# Side-chain swaps in a nanobody against a FAS1-like dehydratase domain

## The covered surface

The nanobody covers a surface made mostly of β-strands on a FAS1-like dehydratase domain-containing protein from a Myxococcales bacterium. All structures and effects described here come from modelling, and none has been checked by experiment.

Target sequence: MAKAEEFVGREYGPFTYHVGHEKIREYASATKNSHPWHHDEAAAEAVGGLMAPPMFAVIPTFKPVIACVSDEELEIDLAKLVHGEQEFQFHRPIRAGDKLITTGCMETVREKGPMYFVKIRTTTTDGDGEAVVTGLWNLVIRI

Starting nanobody: QVQLQESGGGLVQAGGSLRLSCAASGNNFKLRAMGWYRQAPGKEREFVAAISSQGTPEYADSVKGRFTISRDNAKNTVYLQMNSLKPEDTAVYYCASGGPQYWGQGTQVTVSS

A model of the two together, with the target as the first chain:
Amino acid sequence: MAKAEEFVGREYGPFTYHVGHEKIREYASATKNSHPWHHDEAAAEAVGGLMAPPMFAVIPTFKPVIACVSDEELEIDLAKLVHGEQEFQFHRPIRAGDKLITTGCMETVREKGPMYFVKIRTTTTDGDGEAVVTGLWNLVIRI
Amino acid sequence: QVQLQESGGGLVQAGGSLRLSCAASGNNFKLRAMGWYRQAPGKEREFVAAISSQGTPEYADSVKGRFTISRDNAKNTVYLQMNSLKPEDTAVYYCASGGPQYWGQGTQVTVSS
């Protein structure tokens, strides 16, 4: 209990990610999303340029989340991850050419029975500091 | 609220060194990730270096091997040691915290050829 409280509020990163045009198209294809806003830059011009599907946000935010749970003092074994989910609140779409910067913050760490319940907040901005997406990651890890 | 104040900028010859400091106010400095960013005239602000709450550094490729970020939690201060400076490093350097959410005023670094 005292150890869990020591981790609340710790910040990890920031980490950078440059959003490539082809990465957006590859992701959309791999997830069977054929919408032209994710594939065709000319078609996307009407909405401000080629944009990523919402769950693309997993890619720039994954490394900060791993950094949080890989904190050596936490002594969590990621091989024992039983459940993970994430949700994203977008302040604007992720677009091709974005230079994203993401910090992870340990929001809660709770031990309940044979499990750790870890909540991590990711904050993603562009290079000017303007908000792009906020992620909430809920992880359950067996002790 | 966090207030950040940079110092240590100036004019230096190519190949020279500077050490930037960023004093942070507010509670819980040891929990914060801290970073350095820079902006040259007419260009977008870009990431330079960051240091996690645990002291783990991260660097932009353009500065790896030349710049070193460090922190002193007793003094609530983060540092950027800049060695082997190039004219391309000329920029206003900003200290940042919180993802980043809080920014300093910036300090000018000018590297002459």
């Amino acid at each position: 209990m005292a150890k869990a409280e020591e981790f609340v509020g710790r910040e990890y990163g920031p980490f950078t990610y440059h959003v490539g045009h082809e990465k957006i198209r590859e992701y959309a294809s791999a997830t069977k999303n054929s919408h032209p806003w994710h594939h065709d830059e000319a078609a996307a011009e009407a909405v401000g340029g080629l944009m990523a599907p919402p769950m693309f946000a997993v890619i720039p935010t994954f490394k900060p989340v791993i950094a949080c749970v890989s904190d050596e003092e936490l002594e969590i074994d990621l091989a024992k991850l039983v459940h993970g989910e994430q949700e994203f609140q977008f302040h604007r779409p992720i677009r091709a050419g974005d230079k994203l910067i993401t910090t992870g913050c340990m929001e809660t760490v709770r031990e309940k029975g044979p499990m750790y319940f870890v909540k991590i907040r990711t904050t993603t901005t562009d290079g000017d500091g303007e908000a792009v997406v906020t992620g909430l990651w809920n992880l359950v890890i067996r002790i | 609220q966090v207030q950040l104040q940079e110092s240590g900028g100036g004019l230096v010859q190519a190949g020279g060194s500077l050490r930037l400091s960023c004093a942070a106010s507010g509670n819980n400095f040891k929990l914060r990730a801290m970073g350095w960013y820079r902006q040259a005239p007419g260009k977008e602000r870009e990431f330079v270096a960051a240091i996690s709450s645990q002291g783990t550094p991260e660097y932009a490729d353009s500065v790896k091997g030349r710049f070193t970020i460090s922190r002193d939690n007793a003094k609530n201060t983060v540092y950027l040691q800049m060695n082997s400076l190039k004219p391309e490093d000329t920029a206003v350097y900003y200290c940042a915290s919180g993802g980043p959410q809080y920014w300093g005023q910036g300090t000018q670094v000018t590297v002459s050829s």

Residues are numbered sequentially along each chain, without an antibody numbering scheme. The target presents a strand running from G9 to T16, flanked by the loop residue D71 and by a patch formed from I101, T103, T123 and T125. In the starting complex, binder L31 and S53 make backbone hydrogen bonds with target E11, while binder A50, E58 and F47 rest against target P14, F15 and T16, respectively. Each mutant is built from, and compared with, the best design so far, called the incumbent.

## CDR3 and the threonine patch

The first mutant carries G99→T in CDR3, and its predicted effect is positive. Binder G99 only grazes the patch, whereas threonine sits against target T103 and T123 and makes a backbone hydrogen bond to T125. A small side chain probably fills space that glycine leaves empty and may also steady the loop. This mutant becomes the incumbent.

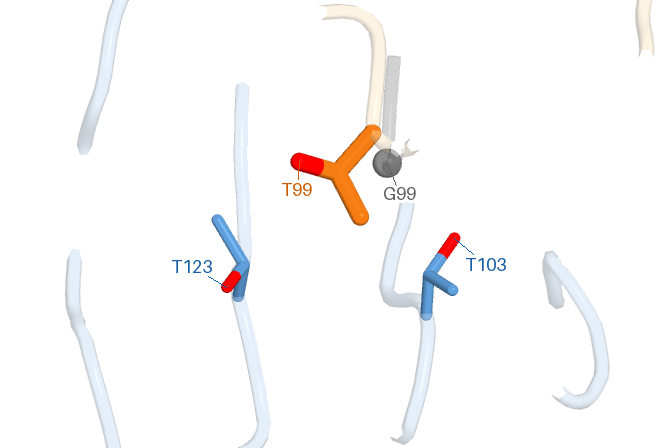
G99→T beside target T103 and T123, with the old side chain in gray, the new one in orange and target residues in blue. Here and below, any dashes link polar atoms that lie close in one sampled model; the text goes by what most predictions agree on, which may be fewer bonds.

## The CDR loops and the G9–T16 strand

With S53→R in CDR2, predicted binding is greatly reduced. Serine bonds to the main chain of target E11, partly through its own backbone. Arginine keeps a hydrogen bond to E11, adds one to target Y12 and forms a salt bridge with D71, but it loses the backbone pairing and brings its positive charge close to target R10. Binder S52 and E58 also lose their packing against target Y12 and F15, although binder E44 reaches target D128. The new contacts apparently cannot pay for charge repulsion and a poorer fit along the strand.

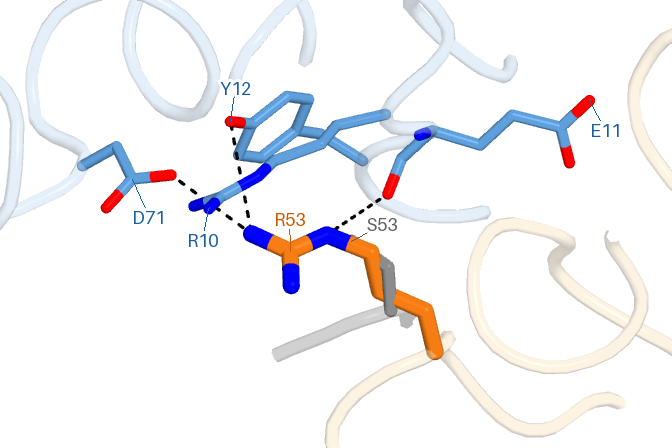
S53→R with target R10, E11, Y12 and D71.

The CDR2 mutant combining S53→H, Q54→L and E58→N ranks far worse. In the incumbent, S53 bonds to target E11, Q54 lies against Y12, and E58 touches F15 while hydrogen-bonding to T16. The mutant cannot be placed reliably on the target, so its contacts are unknown. The swaps alter several polar side chains along the strand, and the loss cannot be assigned to any one of them.

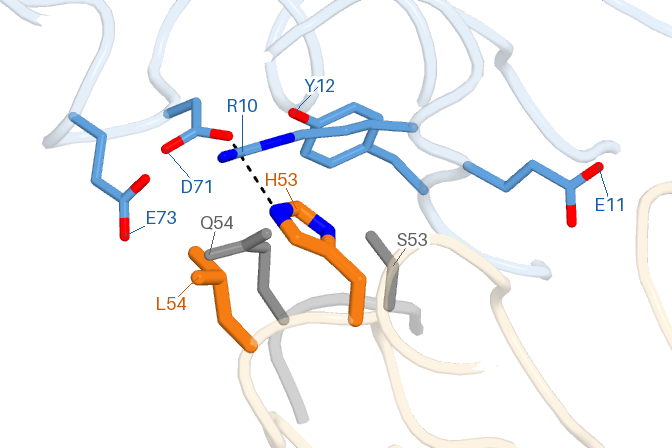
S53→H and Q54→L near target R10, E11, Y12, D71 and E73.

In CDR1, L31→Y is predicted to be strongly deleterious. Leucine nestles against target G9 and R10 while its backbone pairs with E11. With tyrosine, the model finds no dependable binding arrangement. A larger, rigid ring may be hard to accommodate where the two main chains must approach closely.

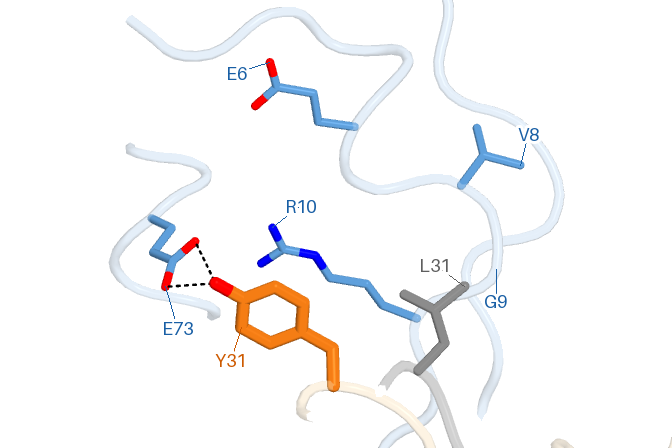
L31→Y near target V8, G9 and R10.

Predicted affinity decreases sharply when R32→I, Q54→G and T99→A are made together. Binder residue 32 only brushes target E11 before and after, and A99 retains the threonine's contacts with target T103, T123 and T125. The visible change is in CDR2, where G54 makes no lasting contact and both it and binder S52 lose hold of target Y12. Glycine may loosen this loop, but removing R32 could also affect the nanobody itself, and the mutant does not separate these possibilities.

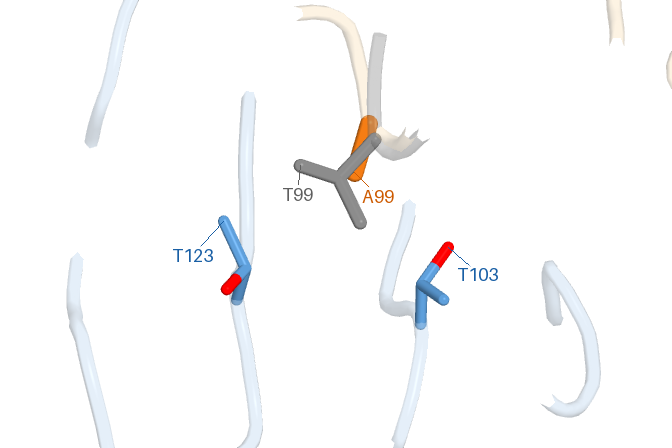
T99→A beside target T103 and T123.

For the combination of L31→K, S52→L and E58→Y, the predicted effect is strongly negative. All the replaced residues line the strand: L31 at target G9 to E11, S52 against Y12 with a backbone bond to G13, and E58 at F15 and T16. No reliable complex emerges for the mutant. Lysine near target R10 and extra bulk at binder positions 52 and 58 are plausible liabilities, though none is isolated here.

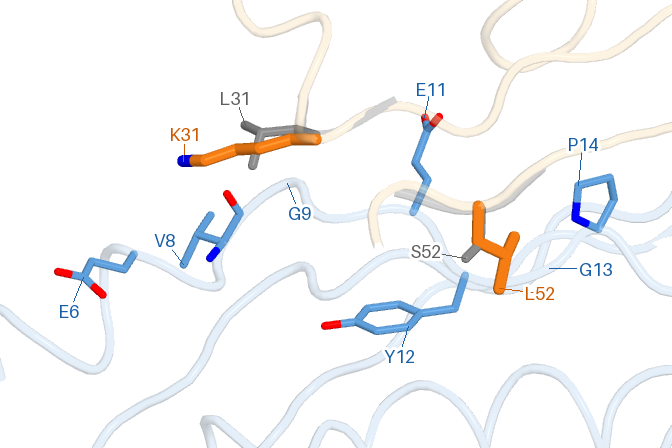
L31→K and S52→L laid onto the earlier design's pose, near target G9, E11, Y12 and G13.

Made alone, E58→H also ranks far worse. The incumbent's glutamate lies against target F15 and hydrogen-bonds to both the backbone and side chain of T16. The histidine mutant has no well-defined placement. Its ring lacks the flexibility and negative charge of glutamate and may be unable to reproduce that fit.

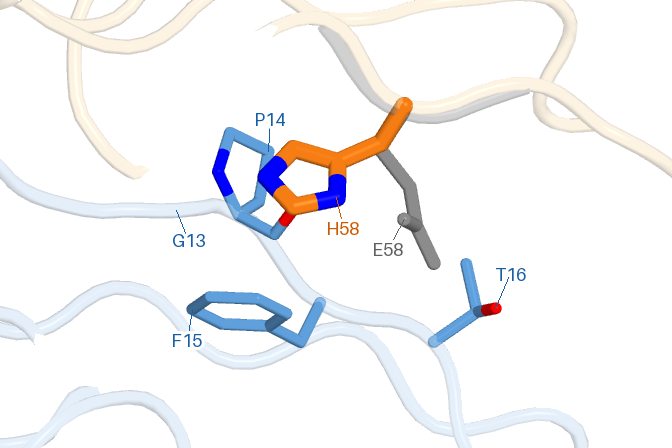
E58→H laid onto the earlier design's pose, beside target P14, F15 and T16.

## CDR3 beside the G129 loop

The CDR3 swap P100→A is predicted to be beneficial. Proline rests against target G129, whereas alanine only skims G129 and T125, so added contact does not explain the gain. Removing the proline ring may let the loop adopt a more suitable backbone shape. The new incumbent carries T99 and A100.

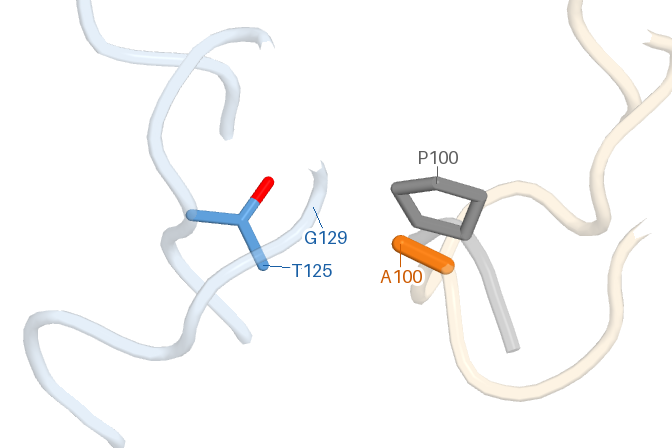
P100→A beside target T125 and G129.

## CDR2 from G13 to the acidic loop

Predicted binding is reduced by I51→Y. Both side chains leave this binder position in only marginal contact with target G13. Elsewhere, binder A33 and S52 gain contacts with G13, and binder E44 forms a salt bridge with target K99. These additions do not account for the decline, which may arise within the nanobody, since position 51 usually faces its core.

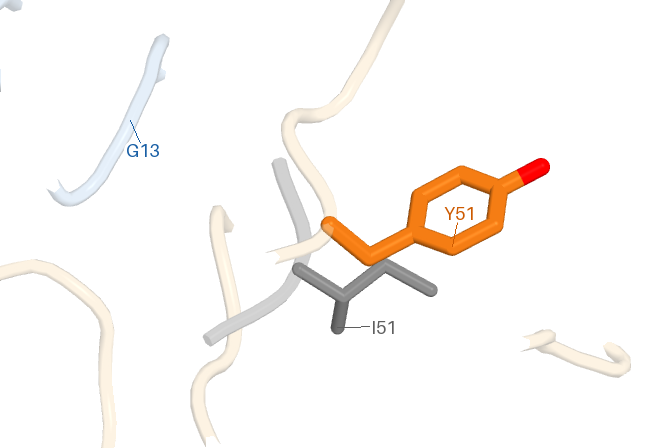
I51→Y near target G13.

With A50→W, predicted affinity decreases steeply. The alanine methyl group sits directly against target P14, and the tryptophan mutant yields no trustworthy pose. The likely reason is that an indole ring needs far more room than this close approach allows.

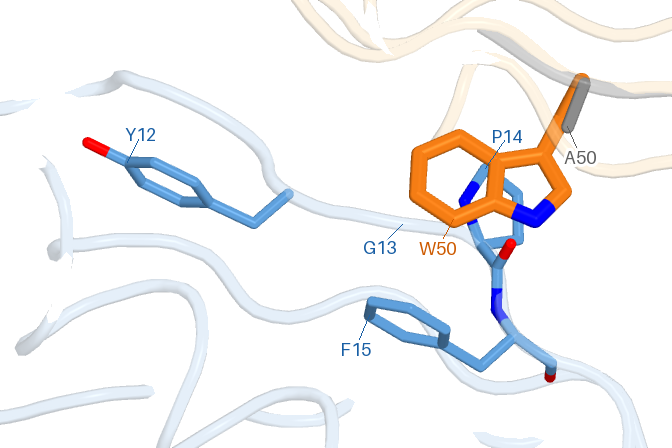
A50→W laid onto the earlier design's pose, near target Y12, G13, P14 and F15.

Q54→R leaves predicted binding essentially unchanged. In the current incumbent, glutamine lies against target R10. Arginine reaches target Y12 and forms salt bridges with D71 and E73, but also places a like charge near R10. Attraction and repulsion may roughly cancel, and exposed salt bridges often contribute little because they compete with water. The incumbent keeps Q54.

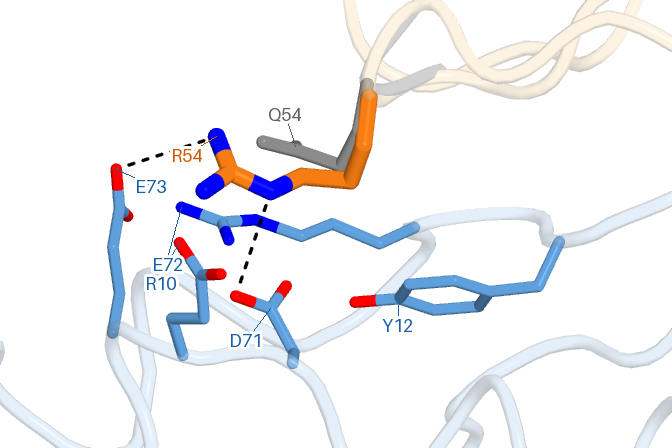
Q54→R with target R10, Y12, D71 and E73.

The E58→I mutant ranks worse. Isoleucine touches target F15 just as glutamate does in this incumbent, so the contacts offer no clear explanation. Together with the histidine result, this suggests that the site suits a flexible acidic side chain. However, the glutamate's hydrogen bonds to target T16 appear in only some models and may not be the reason.

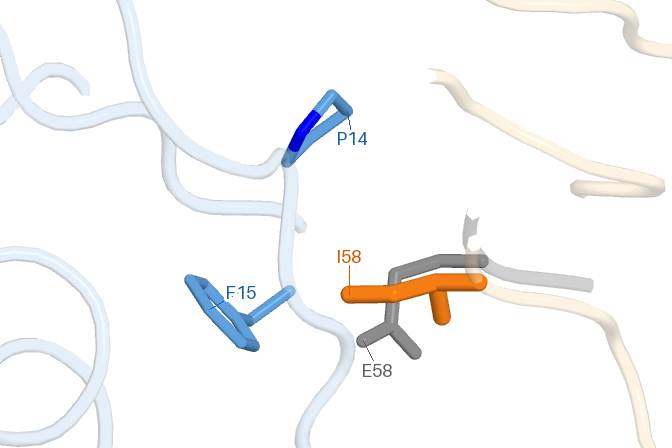
E58→I beside target P14 and F15.

## CDR3 and the surrounding contacts

A100→S is predicted to be neutral. Serine sits more firmly against target T125 than alanine does, but its hydroxyl gains no hydrogen bond to the target. Either small residue seems acceptable, consistent with the idea that the earlier gain comes from removing proline. A100 is retained.

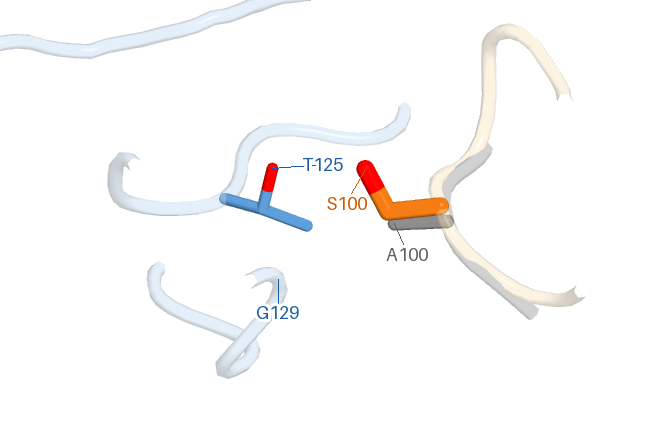
A100→S beside target T125 and G129.

When Q54→N, T99→A and Q101→E are combined, predicted binding is improved. Binder residue 54 exchanges its contact with target R10 for packing and a hydrogen bond with D71. Residue 99 moves from target T103 and T123 to I101, T102 and T123, with a backbone bond to T125. Binder E101 lightly touches target T123, T125 and G129, where glutamine has no steady contact.

Other binder residues adjust as well. A33 meets target G13, E44 pairs with target K99 and R45 bonds to the backbone of target G127, while G98 loses its backbone bond to target T103. The nanobody may be settling into a better overall fit, but no single swap can be credited, and T99→A also occurs in a much poorer mutant above. All three swaps pass into the incumbent.

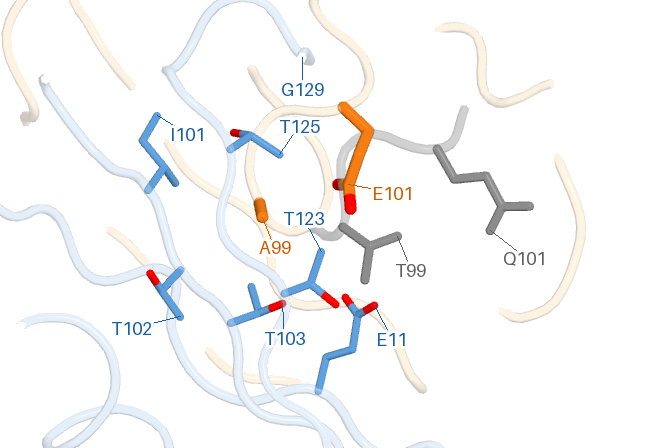
T99→A and Q101→E near target I101, T102, T103, T123, T125 and G129.

For G98→R in CDR3, the predicted effect is strongly negative. Glycine makes only glancing contact with target E11, P14 and T103. Arginine forms a salt bridge with E11 and a backbone bond to T103, while binder R45 loses its bond to target G127. The local contacts look favorable, so the cost may lie in crowding or in a loop shape that requires glycine.

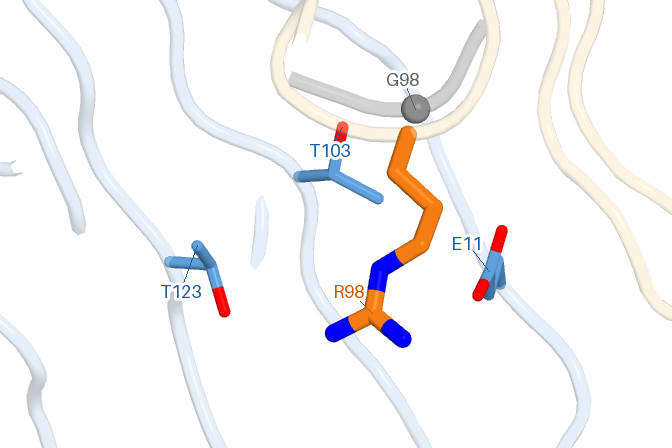
G98→R with target E11, T103 and T123.

## What the target wants from a binder

The best design differs from the start by Q54→N, G99→A, P100→A and Q101→E. It ranks far better than the starting nanobody, and its interface is predicted with confidence.

Final nanobody: QVQLQESGGGLVQAGGSLRLSCAASGNNFKLRAMGWYRQAPGKEREFVAAISSNGTPEYADSVKGRFTISRDNAKNTVYLQMNSLKPEDTAVYYCASGAAEYWGQGTQVTVSS

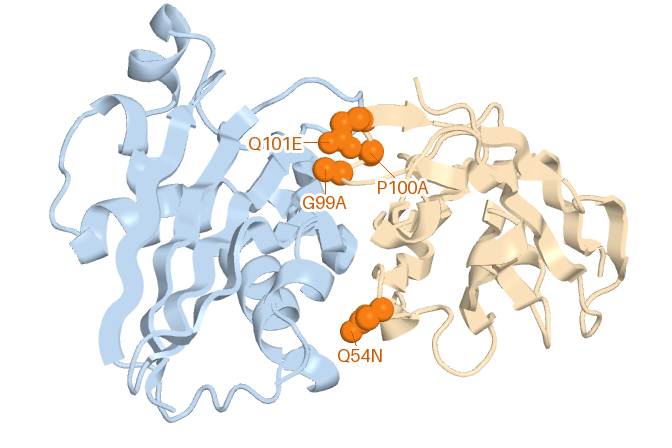
The final complex, with the target in pale blue, the binder in pale orange and side chains that differ from the start as orange spheres.

The predictions favor a binder that lies close along the target's G9–T16 strand. Binder L31, A33 and S53 hydrogen-bond with target E11, and S52 with G13. This arrangement appears to suit leucine at 31, alanine at 50 against target P14, a small polar residue at 53 and glutamate at 58 beside target F15. Asparagine at 54 fits against target D71, although its separate contribution is unknown.

Over the threonine patch, the models favor a compact CDR3, with glycine at 98, alanine or threonine at 99, and alanine or serine at 100. The framework completes the modelled interface: binder Y37 and F47 contact target I101 and T16, and binder E44 and R45 form salt bridges with target K99 and D128.

The predictions argue against large aromatic residues at binder positions 31, 50 and 51, histidine or isoleucine at 58, and proline at 100. They also give no support to adding arginine at 53, 54 or 98 to reach the target's acidic residues. Each such swap creates a salt bridge without raising predicted affinity, which suggests that a close backbone fit matters more on this surface than added charge pairs.